# Mutational analysis of a minibinder against a TerB family protein

The target was a TerB family tellurite resistance protein with the sequence: MEIEEGKLLILQAFYHLAWAGGKIEQAEADFIADLAEQMDLPLGSWLPSAMMGLTRPSRQTITNLSDVPIDEVERYQVVERFVALCMLGEGLKGGQPQLLASLALQLGIKADELEEMRRRLC

The starting minibinder had the sequence: RRRSDTKQFVLGLLQLYIESGAEAVYTEEEIRAAMLIMADRYLEGASAEEAAAAGREYLRELRR

All structures and binding effects described here were predicted by computation, and none was measured.

## The hydrophobic face and its acidic border

The first trial introduced Leu13Ile, Tyr17Phe and Tyr42Leu into the binder and was predicted to be harmless, though of no benefit. The original side chains had rested on target Met51, Trp19 and Leu47, respectively. All three replacements could offer nonpolar surface, which may explain the tolerance, but the variant could not be placed reliably on the target. The starting design remained the baseline, the best design so far and the parent of the next variant.

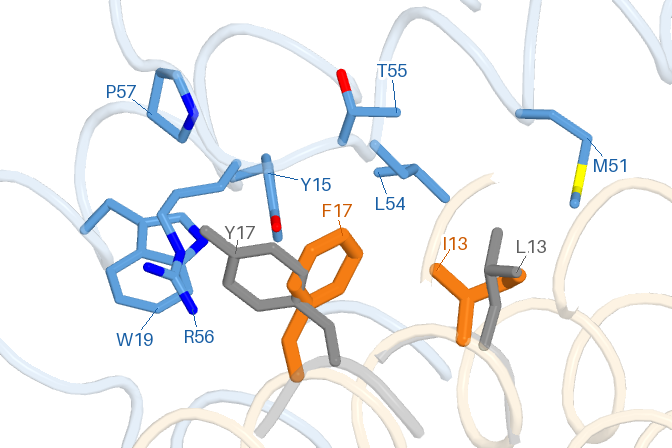
Tyr17Phe and Leu13Ile near target Tyr15, Trp19 and Met51, with old side chains in gray, new ones in orange and target residues in blue. Here and below, any dashes link polar atoms that lie close in one sampled model; the text counts only contacts that most of the models share.

Lys7Glu, Gln15Asn and Glu28Met together were computed to be unfavorable and were discarded. Binder Lys7 had formed a salt bridge with target Asp34, and Gln15 a hydrogen bond with target Gln26, while Glu28 had no consistent partner. The new binding geometry was uncertain, but a glutamate at position 7 would plausibly be repelled by target Asp34 and Glu37.

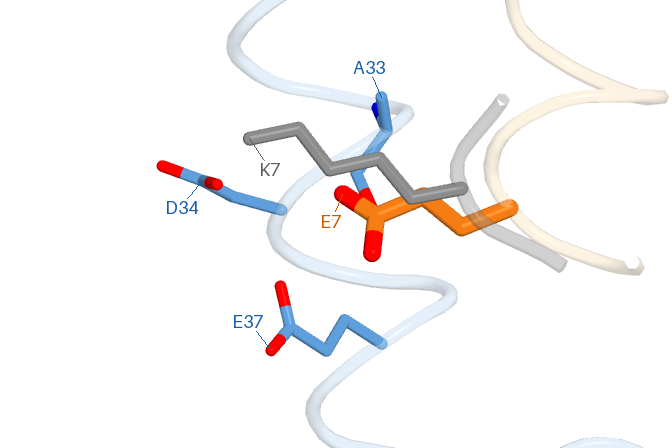
Lys7Glu beside target Ala33, Asp34 and Glu37.

With Asp5Glu and Lys7Arg, the modelled interface improved, and both mutations entered the baseline. Arg7 kept the lysine's contacts with target Ala33, Asp34 and Glu37 and added a salt bridge to target Asp30. Arginine's broad guanidinium group can span carboxylates on neighboring helical turns. Since position 5 made no lasting contact before or after, Arg7 was the likelier contributor, although it was not tested alone.

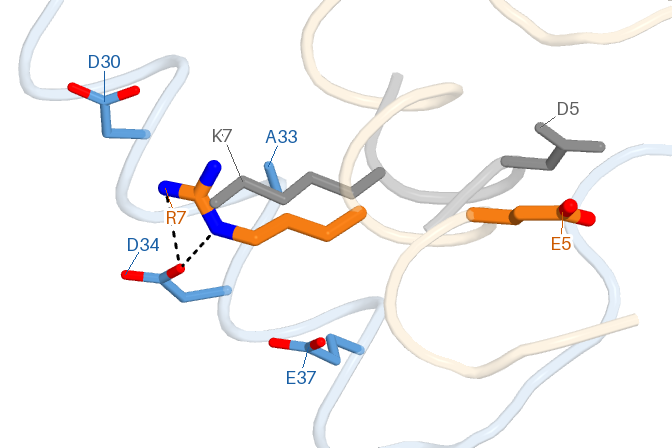
Lys7Arg and Asp5Glu with target Asp30, Ala33, Asp34 and Glu37.

Pairing Ile18Arg with Glu28Leu was predicted to be very harmful, and neither was kept. Ile18 had packed against target Ile24, whereas Glu28 only grazed target Trp19 and Thr55. No dependable pose emerged, possibly because a long, charged arginine could not reproduce the compact nonpolar contact between the isoleucines.

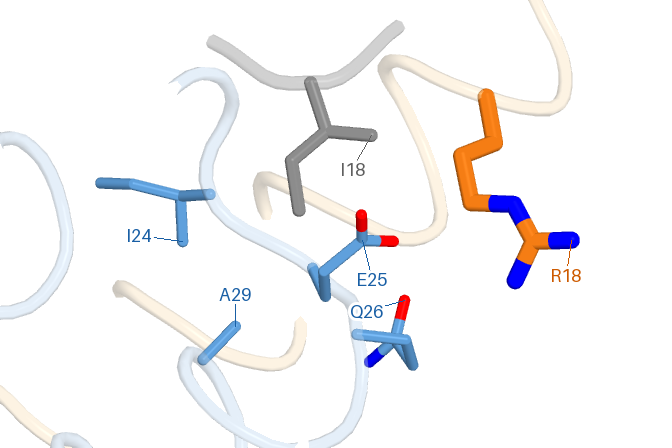
Ile18Arg, superimposed on the baseline pose, near target Ile24, Glu25 and Gln26.

Arg3Asp, Val10Asp and Leu14Tyr were expected to hurt greatly and were rejected. Arg3 had hydrogen-bonded to the backbone of target Glu37. Val10 had sat against target Ala33, Ala36 and Leu43, and Leu14 against target Tyr15, Ala29 and Ile32. The variant's placement was unresolved, but burying a carboxylate and a bulkier phenol on this nonpolar surface would probably cause both a desolvation penalty and crowding.

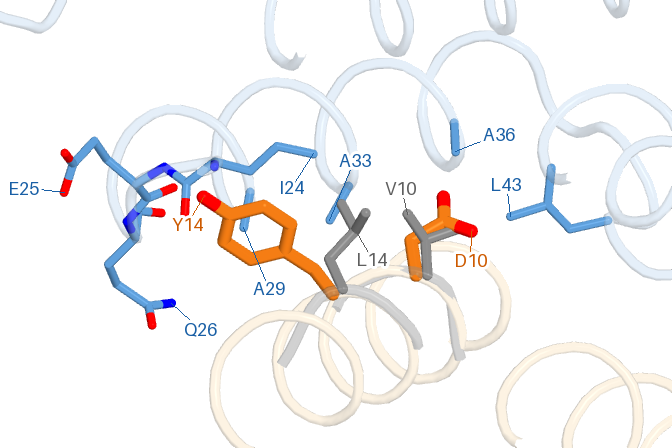
Leu14Tyr and Val10Asp, overlaid on the baseline pose, with target Ile24, Ala29, Ala33 and Ala36.

## The loops bearing target Lys23 and Arg56

The combination of Arg3Pro, Gly21Asp and Arg32Gln was computed to be highly favorable and became the baseline. Pro3 gave up the backbone hydrogen bond to target Glu37, while Asp21 formed a salt bridge with target Lys23 where glycine had made no stable contact. Gln32, like the arginine before it, only brushed the target, but it removed a positive charge near target Arg56. Better charge matching at these loops was a reasonable explanation, though the individual contributions could not be separated.

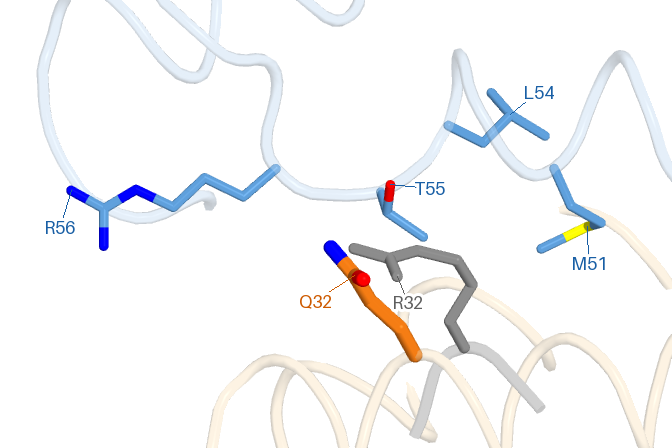
Arg32Gln near target Met51, Leu54, Thr55 and Arg56.

After Glu28Lys and Met35Leu, the modelled interface deteriorated, so the baseline stood. Glu28 had by now formed a salt bridge with target Arg56, which Lys28 exchanged for packing on target Thr55. Position 35 shifted from that threonine to target Met51 and Leu54. Binder Asp21 also lost target Lys23, although Arg7 regained a bridge to target Asp30. Reversing a charge beside the target's arginine may have accounted for part of the cost.

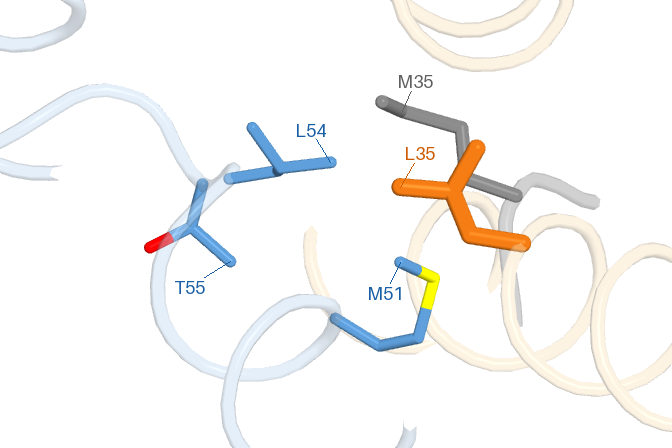
Met35Leu with target Met51, Leu54 and Thr55.

## The flanks and center of the helical contact

Ser4Ala, Leu11Lys and Leu43Arg were predicted to be strongly harmful and were not adopted. Position 4 stayed in marginal contact with target Glu37. Lys11 traded leucine's packing on target Ala29, Asp30 and Ala33 for a salt bridge to that aspartate, and binder Val10 lost target Ala36. Binder residue 43 kept target Pro48 but moved from target Gly44 and Leu47 to Ser45. Looser packing may have mattered, but the contacts did not readily explain so large an effect.

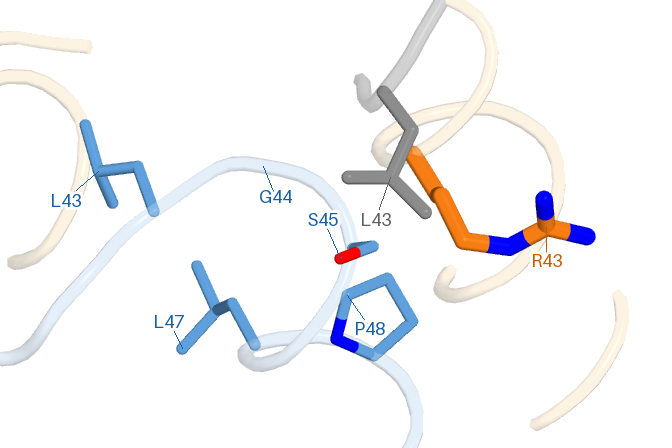
Binder Leu43Arg near target Gly44, Ser45, Leu47 and Pro48.

The next trial, Arg7Gln with Leu11Pro and Ile18Ser, was computed to be very unfavorable and was set aside. It removed the charge that paired with target Asp34, the leucine lying on target Ala29 and Ala33, and the isoleucine covering target Ile24 and Glu25. The prediction settled on no clear arrangement. Proline, which lacks a backbone amide hydrogen, may also have disrupted the binder's first helix.

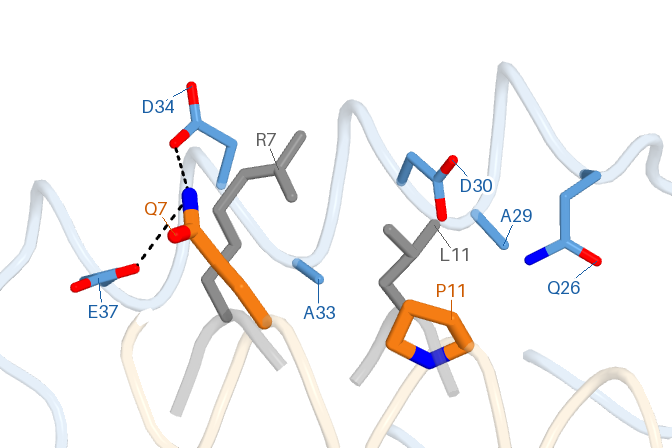
Arg7Gln and Leu11Pro facing target Ala29, Asp30, Ala33 and Asp34.

Gln15Arg, Gln32Arg and Leu43Gln were expected to hurt, leaving the baseline unchanged. Arg15 remained peripheral, near target Gln26 and Asp30, and Arg32 packed on target Met52. Gln43 replaced packing on target Gly44, Leu47 and Pro48 with a hydrogen bond to the glycine's backbone, while binder Tyr42 gained contact with target Leu43. Restoring a positive charge near target Arg56 was one possible liability.

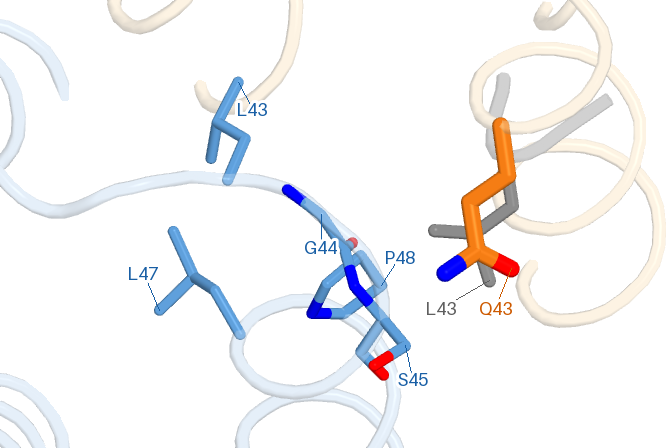
Binder Leu43Gln beside target Gly44, Leu47 and Pro48.

When Arg7Tyr, Leu13Lys and Leu14Arg were introduced, the modelled interface deteriorated sharply, and all three were dropped. Leu13 had covered target Met51 and Leu54, and Leu14 had nestled among target Tyr15, Ile24, Ala29 and Ile32. The new contacts could not be assigned, but charged groups would be poorly solvated at these hydrophobic sites, and tyrosine could not preserve the salt bridge to target Asp34.

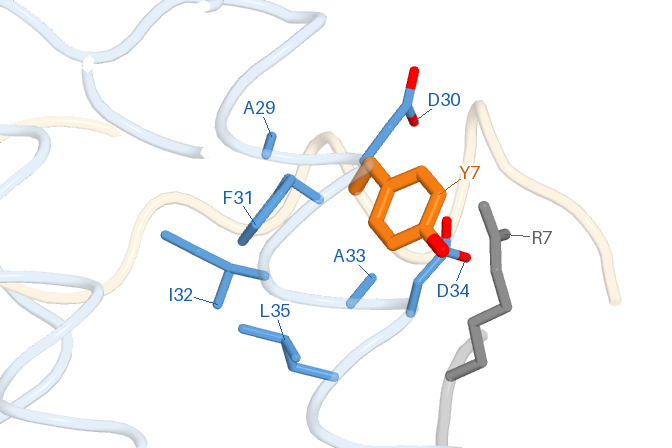
Arg7Tyr, superimposed on the baseline pose, with target Asp30, Ala33 and Asp34.

## The aromatic patch and the polar rim

Arg1Ser, Tyr17Gln and Met35Lys were predicted to be helpful and were carried forward. Ser1 lost a glancing contact with target Leu43, and Gln17 stayed on target Trp19 while releasing target Ile24. Where Met35 had packed on target Thr55, Lys35 hydrogen-bonded to target Tyr15. Lysine's long, flexible chain suits reaching a tyrosine hydroxyl, and this bond may have contributed. The gain came despite the loss of the salt bridge between binder Asp21 and target Lys23.

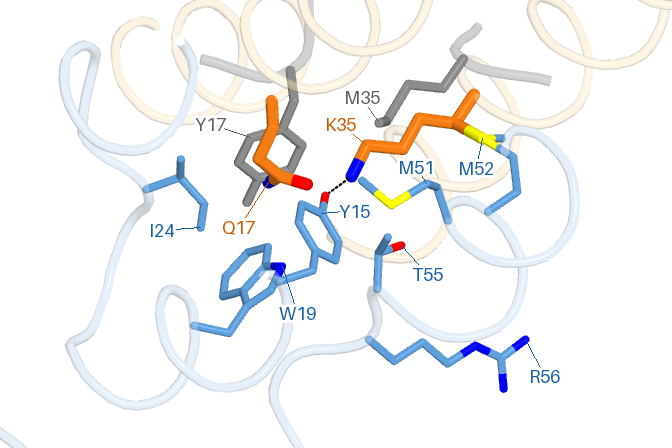
Met35Lys and Tyr17Gln with target Tyr15, Trp19, Ile24 and Thr55.

With Ser4Ala, Gln8Arg and Leu43Arg, the modelled interface improved, giving a new baseline. Ala4 lost serine's hydrogen bond to target Glu37, which now formed a salt bridge with binder Arg7. Position 8 remained without a regular partner, and Arg43 exchanged packing on target Gly44 for light contact with target Leu47 and Pro48. Added positive charge may have suited the acidic target. Ser4Ala and Leu43Arg had also been part of a very unfavorable variant, so their effect probably depended on the background or the accompanying mutation.

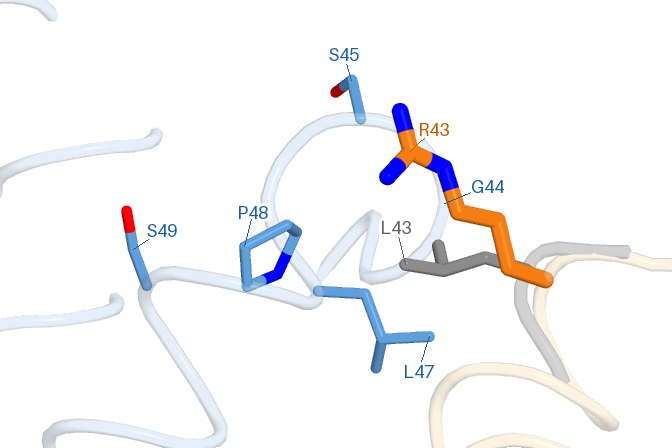
Binder Leu43Arg alongside target Gly44, Leu47 and Pro48.

Leu11Lys, Gln15Asp and Leu36Arg were computed to be neutral and were not retained. This time Lys11 preserved the packing on target Ala29 and Ala33 while adding a salt bridge to target Asp30 and a hydrogen bond to target Gln26. Asp15 maintained the hydrogen bond to that glutamine, and position 36 still only skimmed target Met51. Binder Arg7, Ile18 and Arg43 gained contacts too, yet the richer network brought no predicted advantage, for reasons the contacts did not reveal.

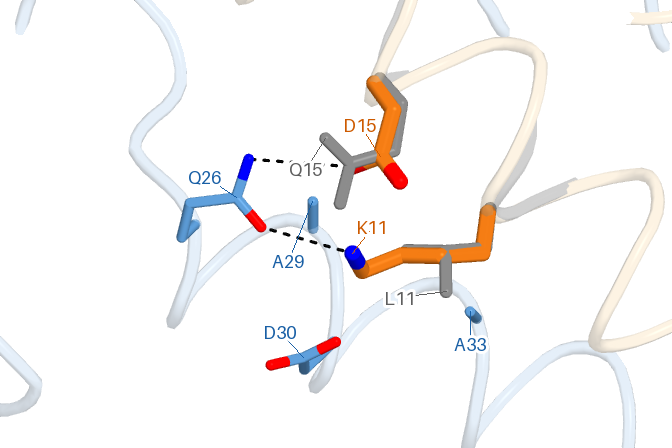
Leu11Lys and Gln15Asp near target Gln26, Ala29, Asp30 and Ala33.

## The nonpolar core and its neighbors

Phe9Val, Leu14Phe and Lys35Arg were expected to hurt severely and were discarded. Phe9 had lain on target Leu43 and Leu47, and Leu14 on target Tyr15, Ala29 and Ile32. Lys35 had packed on target Met51 and hydrogen-bonded to target Tyr15 and the backbone of target Leu54. Without a trustworthy pose, shape was only a tentative explanation: each mutation conserved nonpolar character or charge, but valine may have been too short and the other two too bulky.

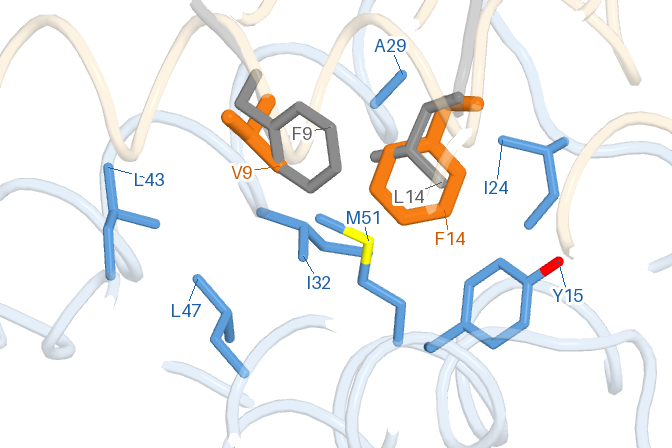
Leu14Phe and Phe9Val with target Tyr15, Ile32, Leu43 and Leu47.

Leu11Glu, Gln17Leu and Gln32Lys made the modelled interface deteriorate greatly, and the baseline was kept. Glu11 held on to target Ala33 but lost target Ala29 and brought its negative charge close to target Asp30. Position 17 moved from target Trp19 to Tyr15, and position 32 left target Thr55 for a faint contact with Met52. Repulsion at position 11 was a plausible cause, and new contacts from binder Arg2, Thr6 and Arg7 did not compensate.

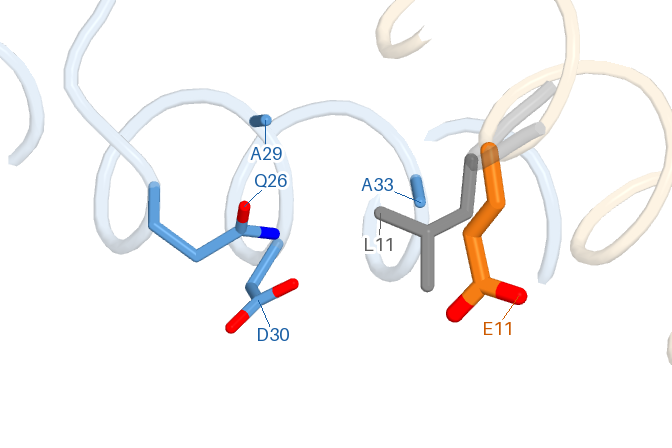
Leu11Glu beside target Ala29, Asp30 and Ala33.

The pair Val10His and Gln32His was computed to be highly unfavorable and was rejected. Val10 had fitted against target Ala33 and Ala36, and Gln32 against target Thr55. Neither histidine could be located with confidence. Alanines let helices approach closely, so a larger, polar ring at position 10 probably lacked room.

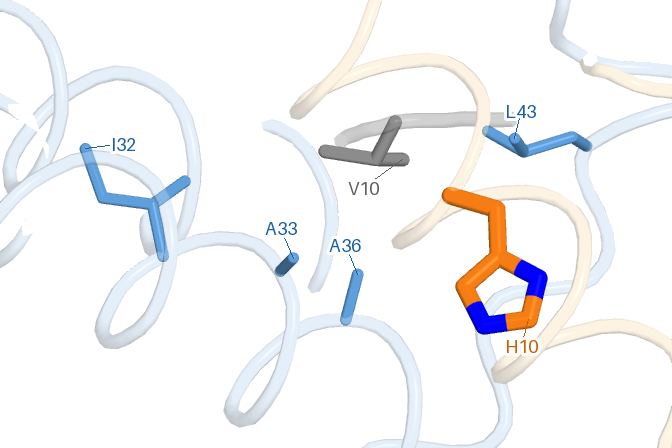
Val10His, overlaid on the baseline pose, with target Ile32, Ala33, Ala36 and Leu43.

Leu13Arg, Gln32Leu and Arg43Phe were predicted to be very harmful and were not carried forward. The binder adopted a different pose, in which Arg13 had no persistent contact in place of leucine's packing on target Met51. Leu32 reached target Met52 as well as Thr55, and Phe43 settled on target Leu43 and Gly44. Extra hydrophobic contact at the edges apparently could not offset the loss nearer the center.

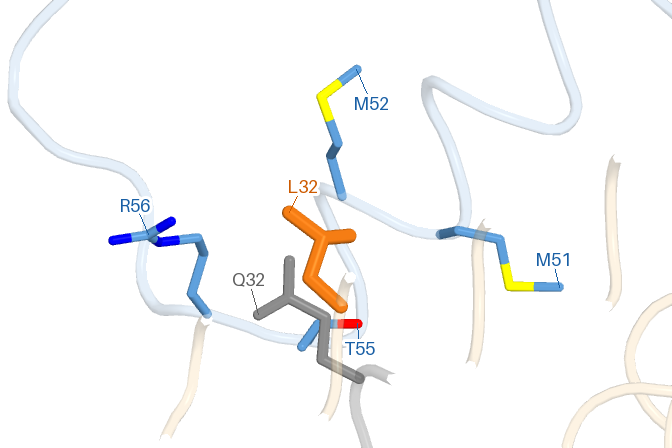
Gln32Leu near target Met51, Met52, Thr55 and Arg56.

Arg7His, Gln17Trp and Lys35Tyr were expected to hurt greatly, and the baseline again stood. Histidine, shorter than arginine and mostly uncharged, was unlikely to sustain the salt bridges to target Asp34 and Glu37. Large rings at positions 17 and 35 may also have crowded target Trp19 and Tyr15, the former partners of those positions, although the complex was too uncertain to confirm this.

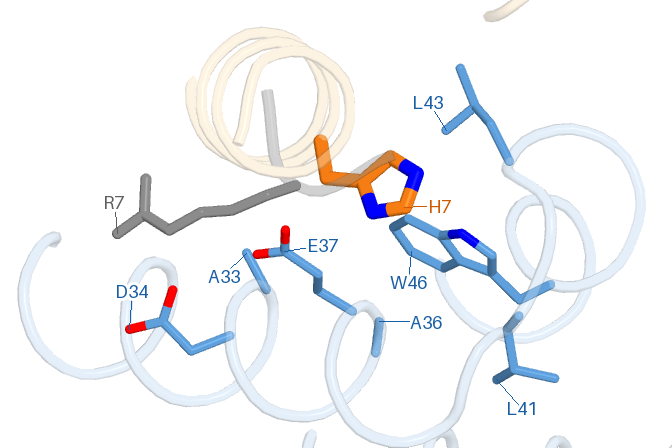
Arg7His with target Ala33, Asp34 and Glu37.

## The interface as a whole

The best design carried Arg1Ser, Arg3Pro, Ser4Ala, Asp5Glu, Lys7Arg, Gln8Arg, Tyr17Gln, Gly21Asp, Arg32Gln, Met35Lys and Leu43Arg. It was computed to be far more favorable than the start, and its interface was modelled with confidence.

Its sequence was: SRPAETRRFVLGLLQLQIESDAEAVYTEEEIQAAKLIMADRYREGASAEEAAAAGREYLRELRR

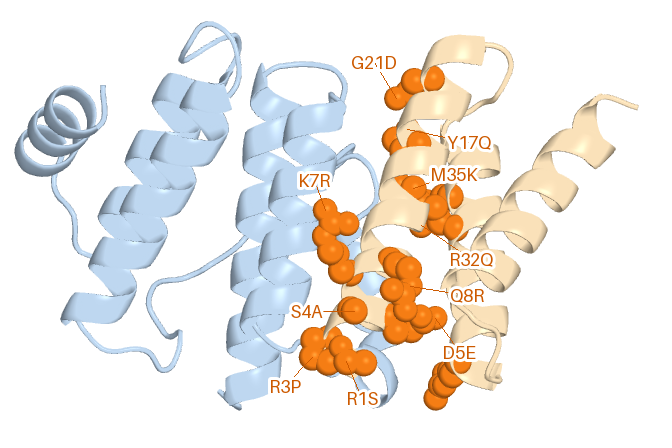
The final complex, with the target in pale blue, the binder in pale orange and side chains that differ from the start as orange spheres.

The predictions favored a closely fitted nonpolar face on the binder's first helix: Phe9 on target Leu43 and Leu47, a small Val10 on target Ala33 and Ala36, an aliphatic residue at 13 on target Met51, Leu14 among target Tyr15, Ala29 and Ile32, and Ile18 on target Ile24. Position 11 suited leucine and tolerated lysine in one setting.

Around this face, they favored complementary polar groups: Arg7 against target Asp34 and Glu37, acidic residues at 21 and 28 toward target Lys23 and Arg56, and Lys35 reaching target Tyr15. Glutamines at 15, 17 and 32 met target Gln26, Trp19 and Thr55, respectively.

They disfavored variants with charge at 10, 13 or 14, rings at 10 or 14, polar replacements at 18, proline at 11, acids at 7 or 11, a return of positive charge at 32, or loss of the charge at 7 or 28. Because every trial combined mutations, each of these preferences remained an inference from groups of changes.